# Side-chain swaps in a nanobody against TnpV

The target was the TnpV protein from Desulfitobacteriaceae, possibly a single domain of it: MKKHIADKKSGISYTRNGDYHISGLDSQKQEYEIRRFGREHLQYLKENQPMMYTEFLLSGRINAYLHEVDIKAMEMINRLVREYSLQQGVTEQLKAKNQMEWVGRMNNIRNAVEEVVRNEITS

The starting binder was a nanobody (VHH) of 121 residues: QVQLQESGGGVVGPGGSLRLACAFSGRTFSKYSMAWFRQTPGEERDFVAAIYVILGISSYGDFVEGRFTITRDNAKNTVNLQMNFLKPEDTADYYCAASRGVFFLMSRGYWGQGTQVTVSS

Here is the predicted structure of the unmutated complex.
């Protein structure tokens, strides 16, 4: 439901200040957070599945769908990074012994995993 | 094109073991990631295990707790799920799935018909 970041666990309200949108309780738009993977998938839909894109747009479901794509993509990235890092020996023990090597190897793992996930959501 | 057929399900007592097999029919088995999911009536399918071919890693659902092992045999075009220490809550229909990516549910994965596993005292 919800608008925007809108969870309301904290009761945060926004005002019009540099960094904020006015998205308070009087907003008439339902907001879904759309991040990088959702935006990339949206471009894929527009270019490769125009009938599906149009149907989602006209039914008002496009933003909810793209939000789900973002959630699923991040969940898969987290799972694959965890499993791949264990396979590659990139452990907390390595981090404690050689933090610079750990960071470098973890970055490589994240990049490889993100490429796999991105390729799937844009194909 | 791609067809999957599960086998090896059955009835077993608590603490018992079963070995499920999935036969892959089609070209280029080695390019497919393979997974097992399970489902009880009225619920969504739960992730059990996968072998992701692109990264060469295996993954398991949290409820597996080290009891199951997924293996792949490219010479026989099969994937197996060895299930040990079975519990009544493992009772479900078990489905084999194949995907050229990592998303079995979101992407167009191929699915078998399922094989029933029943764990009862």
């Amino acid at each position: 439901m919800k608008k925007h970041i809108a969870d309301k666990k904290s009761g945060i309200s926004y005002t019009r200040n540099g960094d904020y949108h006015i998205s308070g309780l009087d907003s008439q738009k339902q907001e879904y957070e759309i991040r990088r993977f959702g935006r990339e998938h949206l471009q894929y839909l527009k270019e490769n599945q125009p009938m599906m894109y149009t149907e989602f747009l006209l039914s008002g479901r496009i933003n909810a769908y793209l939000h789900e794509v973002d959630i699923k993509a991040m969940e898969m990235i987290n799972r694959l990074v965890r499993e791949y890092s264990l396979q590659q020996g990139v452990t907390e023990q390595l981090k404690a012994k050689n933090q610079m090597e750990w960071v470098g190897r973890m970055n490589n793992i994240r990049n490889a995993v993100e490429e796999v996930v991105r390729n799937e959501i844009t194909s | 094109q791609v067809q999957l057929q599960e086998s090896g399900g059955g009835v077993v007592g608590p603490g018992g073991s079963l070995r499920l097999a999935c036969a892959f029919s089609g070209r280029t088995f080695s390019k497919y990631s393979m997974a097992w999911f399970r489902q009880t009536p009225g619920e969504e399918r739960d992730f059990v295990a996968a072998i992701y071919v692109i990264l060469g890693i295996s993954s398991y659902g949290d409820f597996v707790e080290g009891r199951f092992t997924i293996t792949r045999d490219n010479a026989k075009n099969t994937v197996n799920l060895q299930m040990n220490f079975l519990k009544p809550e493992d009772t479900a229909d078990y489905y084999c799935a194949a995907s050229r990516g990592v998303f079995f549910l979101m992407s167009r994965g191929y699915w078998g018909q399922g094989t029933q596993v029943t764990v009862s005292s």

The site was largely helical, with the target's hydrophobic Met76, Leu80, Tyr84 and Val116 accompanied by polar Arg79, Glu83, Gln87 and Glu120. The binder's CDR2 loop lay against Leu80, Tyr84 and their neighbours, while CDR3 reached Val69, Lys72, Met76 and Glu120. Residues are numbered sequentially along each chain, without an antibody numbering scheme.

Every structure and binding outcome here was computed, and none was measured. Each variant was built from and compared with the parent, the best design up to that point.

## Y52S

Y52S was predicted to be severely damaging. The binder's Tyr52 had rested on the target's Leu80, and with serine there the complex could not be modelled reliably. A small polar side chain probably left that hydrophobic surface uncovered.

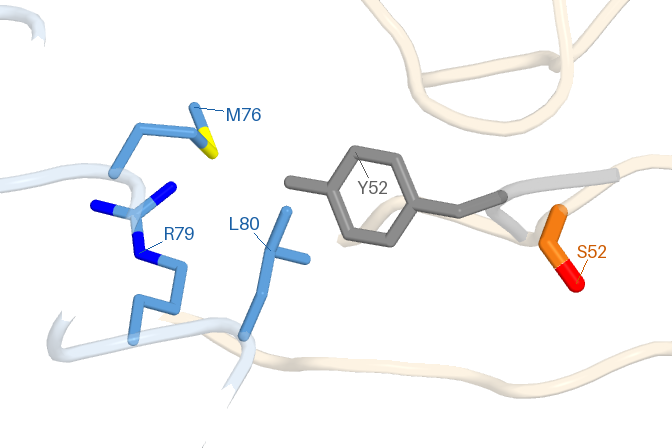
Y52S laid onto the parent's pose near the target's Met76, Arg79 and Leu80, with the old side chain gray, the new one orange and target residues blue. In every panel, a dashed line is a polar contact in that particular model; the text counts only contacts that most of the models share.

## I57L, S59R and G101S

With I57L, S59R and G101S, computed binding went down. The binder shifted, and its Leu57 touched the target's Tyr84 and Val116 but no longer Leu80, Glu83 or Gln87. Ser101 gained a hydrogen bond to the backbone of the target's Glu120. Arg59, however, left the target's Glu83 and sat near Arg79, making repulsion between positive charges a plausible but unisolated cause.

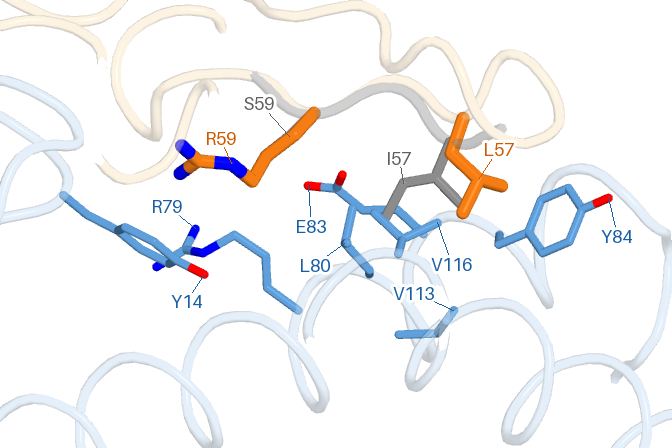
I57L and S59R near the target's Arg79, Glu83 and Tyr84, with the old binder laid onto the new pose.

## S59I, G101Y and F103H

The variant carrying S59I, G101Y and F103H was expected to be a much weaker binder. No dependable pose emerged. In the parent, Ser59 had met the target's Glu83, Gly101 had grazed Glu120, and Phe103 had lain against Met76, Val117 and Glu120. Polar histidine may have suited that partly hydrophobic patch poorly, though any of the swaps could have been responsible.

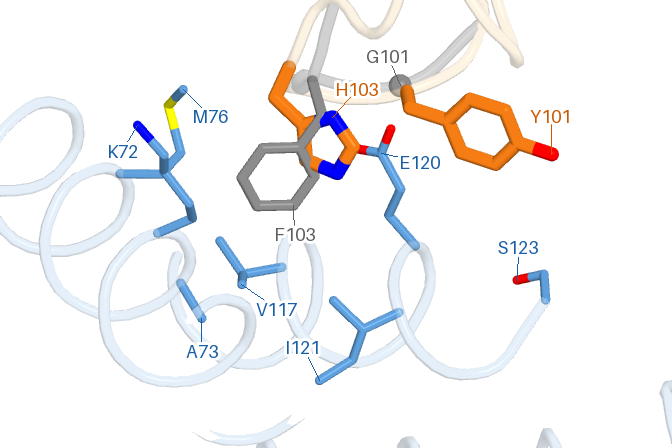
F103H and G101Y laid onto the parent's pose near the target's Met76, Val117 and Glu120.

## Y52F

Y52F was predicted to be advantageous and became the parent. Without the hydroxyl, the binder's ring kept the target's Leu80 and also reached Met76, while the binder's Ser59 gained a hydrogen bond to Arg79. A purely hydrophobic ring apparently matched these two nonpolar neighbours better.

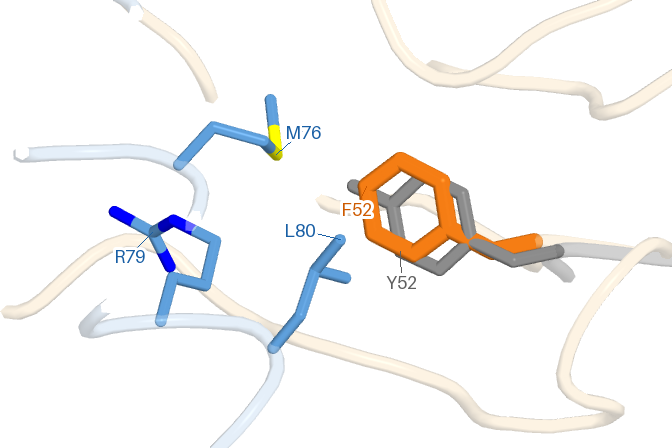
Y52F beside the target's Met76, Arg79 and Leu80.

## I54F

I54F was expected to reduce affinity. The binder's Ile54 had touched the target's Val116, and phenylalanine added Tyr84, Ala112 and Val113. Yet the pose moved, and the binder's Ile57 lost Leu80. The ring may have won its contacts at the expense of the surrounding loop's fit.

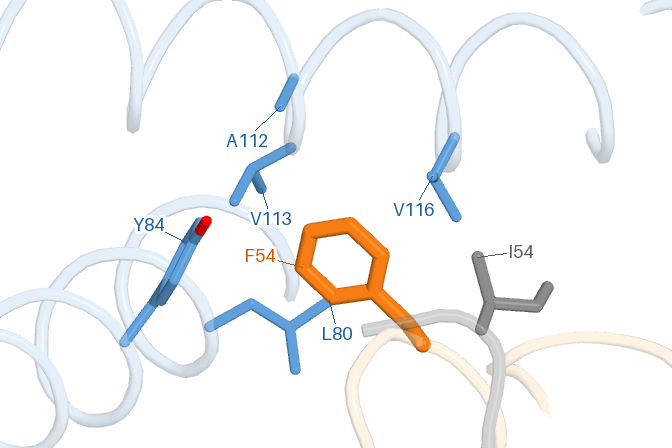
I54F near the target's Tyr84, Ala112, Val113 and Val116, with the old binder laid onto the new pose.

## S58Y and F103L

Computed binding went up with S58Y and F103L, and both were carried forward. Binder position 58 only brushed the target's Glu83, before and after. Leu103 kept the target's Met76 and Glu120 but gave up phenylalanine's contacts with Lys72, Ala73, Val117 and Ile121.

Elsewhere, the binder's Ser99 gained a hydrogen bond to Glu120, and its Leu105 settled against Glu68 and Val69. The smaller side chain at 103 may have let CDR3 seat better, although neither swap was tried alone.

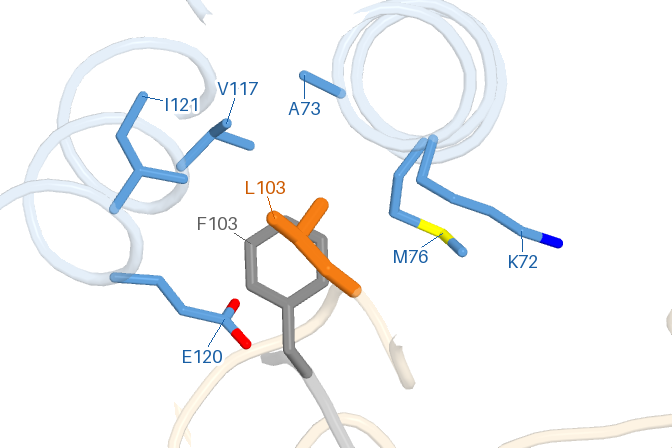
F103L among the target's Lys72, Met76, Val117 and Glu120.

## L55S and S59T

L55S with S59T was expected to hurt badly. The prediction gave no trustworthy complex. The binder's Leu55 had covered the target's Leu80 and Tyr84, while Ser59 had hydrogen-bonded to Arg79 and Glu83. Since threonine retains a hydroxyl, losing leucine's hydrophobic bulk seemed the likelier cause.

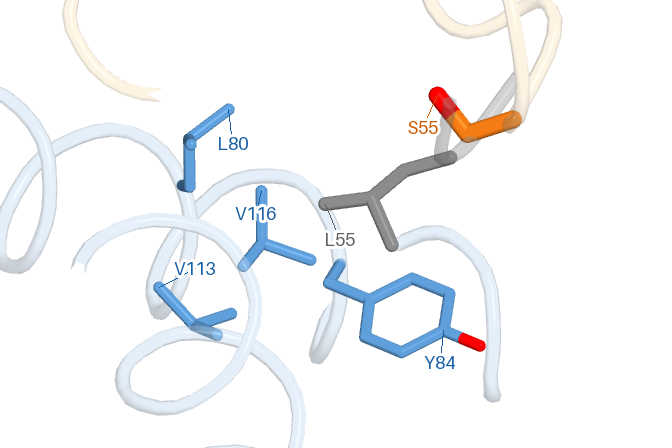
L55S laid onto the parent's pose near the target's Leu80, Tyr84 and Val116.

## L105F and S107D

L105F and S107D gave what was expected to be a weaker binder. Phe105 kept the target's Lys72 but lost Glu68 and Val69. The binder's Ser107 had touched Tyr65 and hydrogen-bonded to Glu68 through both side chain and backbone, whereas Asp107 merely grazed the target's Met52. Its negative charge may have been unwelcome near that glutamate.

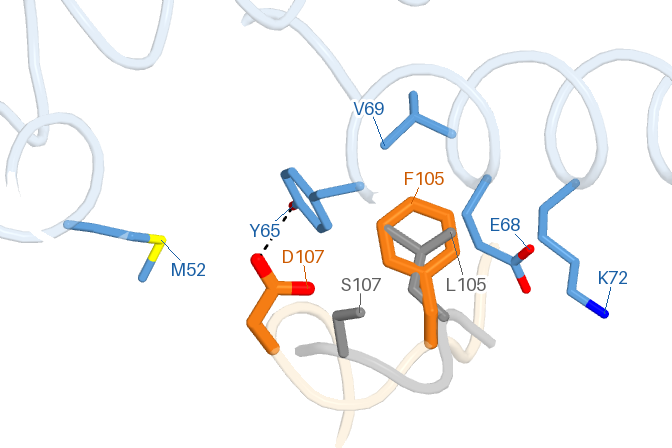
L105F and S107D near the target's Tyr65, Glu68, Val69 and Lys72.

## S99Y

Computed binding dropped steeply with S99Y. The binder's Ser99 had hydrogen-bonded to the target's Glu120, but tyrosine found no stable partner. Backbone hydrogen bonds from the binder's Gly56 to Gln87 and Ser107 to Glu68 also disappeared, suggesting that the bulky ring disturbed the seating of both loops.

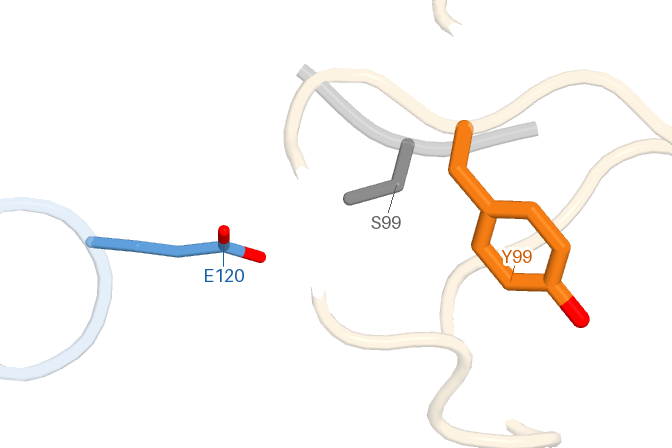
S99Y beside the target's Glu120.

## F52Y, L105V and S107R

Together, F52Y, L105V and S107R were predicted to be highly damaging. The binder's restored Tyr52 still touched the target's Met76 and Leu80, but the shorter Val105 only skimmed Lys72. Arg107 lay against the target's Met52 and made no hydrogen bond to Glu68, despite its opposite charge. Losing the hold around Glu68 probably contributed, as may the return to tyrosine.

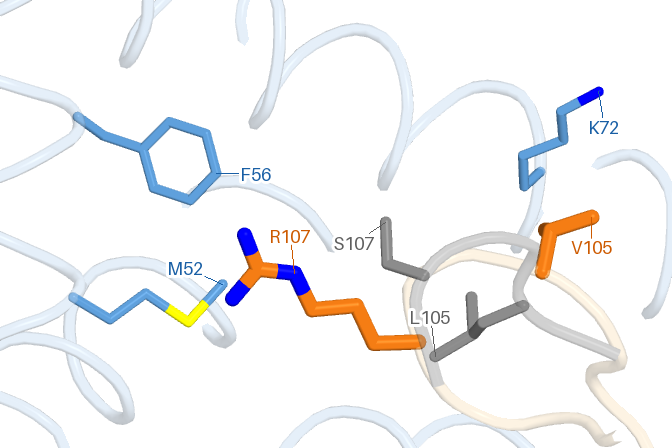
S107R and L105V near the target's Met52, Phe56 and Lys72, with the old binder laid onto the new pose.

## I54F, L55F and I57L

The combination of I54F, L55F and I57L was expected to enhance affinity, and it became the parent. The binder's Phe55 traded the target's Leu80 for Ala112, Val113 and Val116, kept Tyr84, and added a backbone hydrogen bond to Gln87. Leu57 retained Glu83 and Tyr84 and picked up Gln87.

Phe54 touched only Val116, as isoleucine had. The patch it had reached when swapped alone was now covered from position 55, perhaps a more comfortable angle for a ring, though the credit belonged to the whole set.

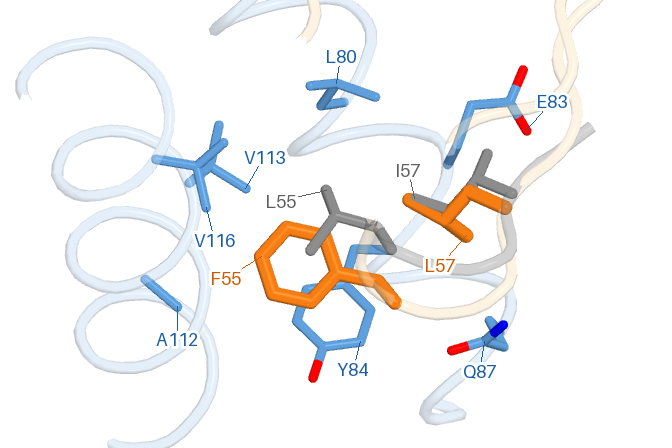
L55F and I57L against the target's Tyr84, Gln87, Ala112, Val113 and Val116.

## L105T

L105T was expected to reduce affinity sharply. The binder's Leu105 had spanned the target's Glu68, Val69 and Lys72, and the threonine variant had no credible pose. Short, polar threonine probably could not cover valine and the carbon stretches of those charged side chains.

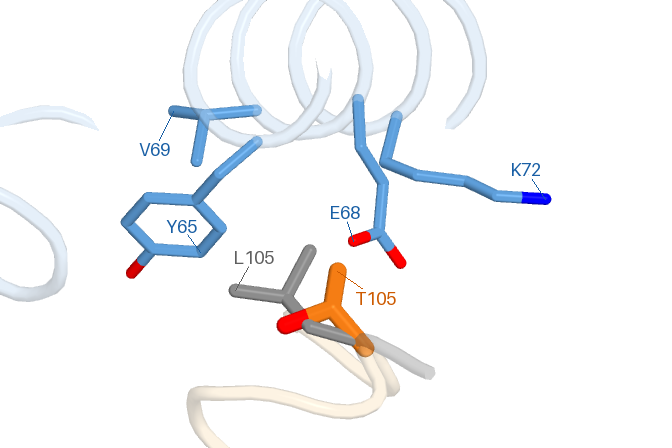
L105T laid onto the parent's pose near the target's Glu68, Val69 and Lys72.

## S107G

S107G was expected to yield a far weaker binder. Its placement on the target was uncertain. Glycine removed the binder side chain that had touched the target's Tyr65 and hydrogen-bonded to Glu68, and it may also have made CDR3 too flexible.

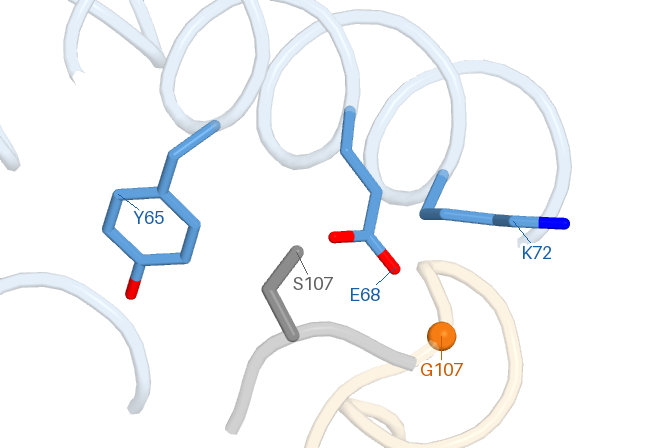
S107G laid onto the parent's pose near the target's Tyr65 and Glu68.

## F55L, V102I and L103F

With F55L, V102I and L103F, computed binding fell a long way. The pose shifted, and the binder's Leu55 lacked the ring's contacts with the target's Ala112, Val113 and Gln87. Ile102 exchanged Leu80 for Val117 and closer contact with Glu120, while Phe103 lost Ala73, Met76 and the backbone hydrogen bond to Glu120. Enlarging two adjacent CDR3 residues may have crowded the interface.

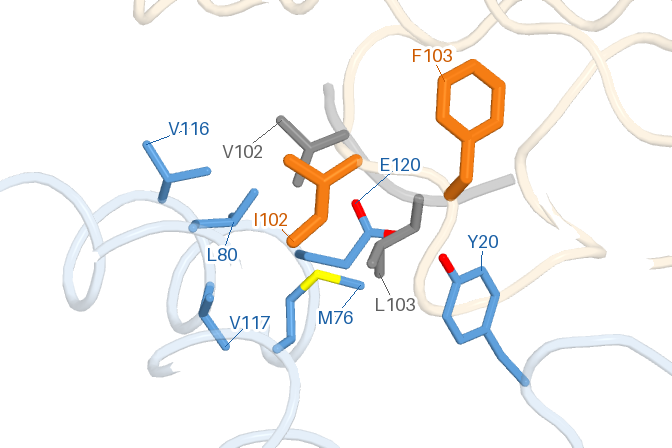
V102I and L103F near the target's Met76, Val117 and Glu120, with the old binder laid onto the new pose.

## G101R and S107N

G101R with S107N was predicted to be tolerated, with essentially no change, so the parent stayed. Where glycine had hardly reached the target, Arg101 lay along Val116, Asn119 and Glu120 and hydrogen-bonded to Ser123. Asn107 touched the target's Tyr65 and Phe56 but lost the hydrogen bonds to Glu68. Gains and losses may have cancelled, or those bonds may have been dispensable with asparagine present.

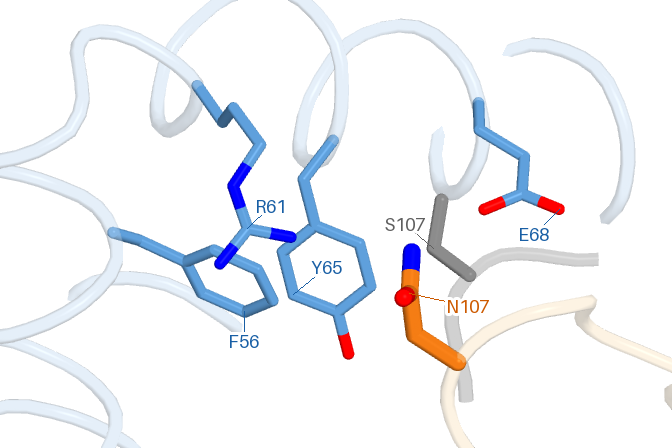
S107N near the target's Phe56, Tyr65 and Glu68.

## F104M

F104M was predicted to be very damaging. The binder's Phe104 had leaned on the target's Met76, and methionine left no convincing pose. That modest contact hardly explained so large an effect, but the rigid ring may also have supported the shape of CDR3.

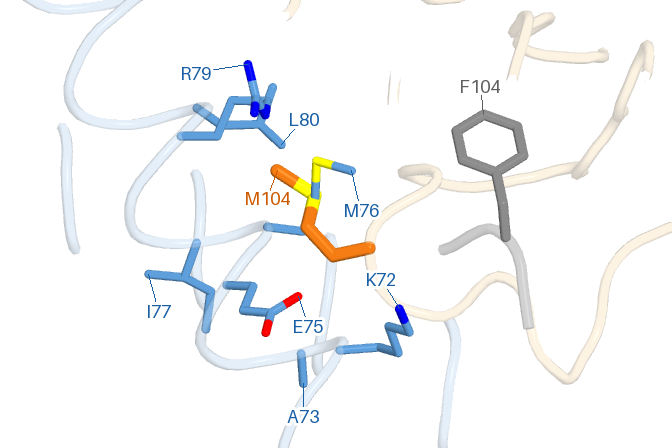
F104M laid onto the parent's pose near the target's Lys72, Met76 and Leu80.

## The resulting design

The best design carried Y52F, I54F, L55F, I57L, S58Y and F103L. It had a confidently modelled interface and was expected to be a much stronger binder than the starting nanobody.

Its sequence was: QVQLQESGGGVVGPGGSLRLACAFSGRTFSKYSMAWFRQTPGEERDFVAAIFVFFGLYSYGDFVEGRFTITRDNAKNTVNLQMNFLKPEDTADYYCAASRGVLFLMSRGYWGQGTQVTVSS

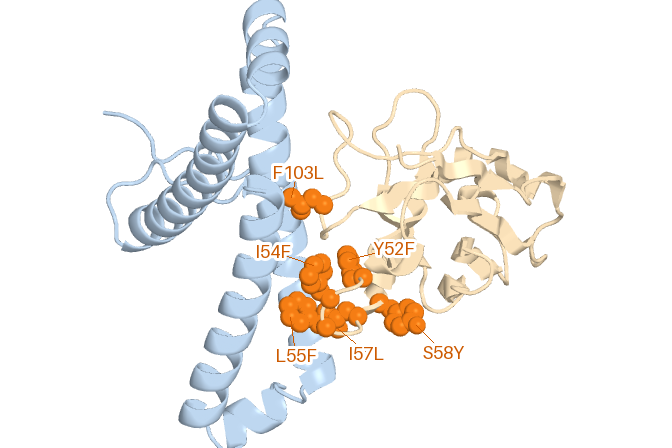
The whole final complex, with the target pale blue, the binder pale orange and side chains that differ from the start as orange spheres.

## What this target wants from a binder

The predictions favored hydrophobic side chains across the middle of the site. In CDR2, that meant phenylalanine at 52 against the target's Met76 and Leu80, and Phe54, Phe55 and Leu57 as a set around Tyr84, Val113 and Val116. In CDR3, Val102, Leu103 and Phe104 gathered at the target's Met76, and Leu105 covered Val69 and Lys72.

At the charged target residues, the predictions favored small hydrogen-bonding partners: the binder's Ser59 for Arg79 and Glu83, Ser99 for Glu120, and Ser107 for Glu68. Asparagine at 107 was also acceptable alongside Arg101.

The clearest things to avoid, each predicted to hurt on its own, were serine at binder position 52, tyrosine at 99, methionine at 104, threonine at 105, glycine at 107, and phenylalanine at 54 without its companion swaps. Evidence against serine at 55 and charged residues at 59 or 107 came only from combinations. Overall, the predictions favored side chains that let both loops sit well together, even when an individual residue touched less of the target.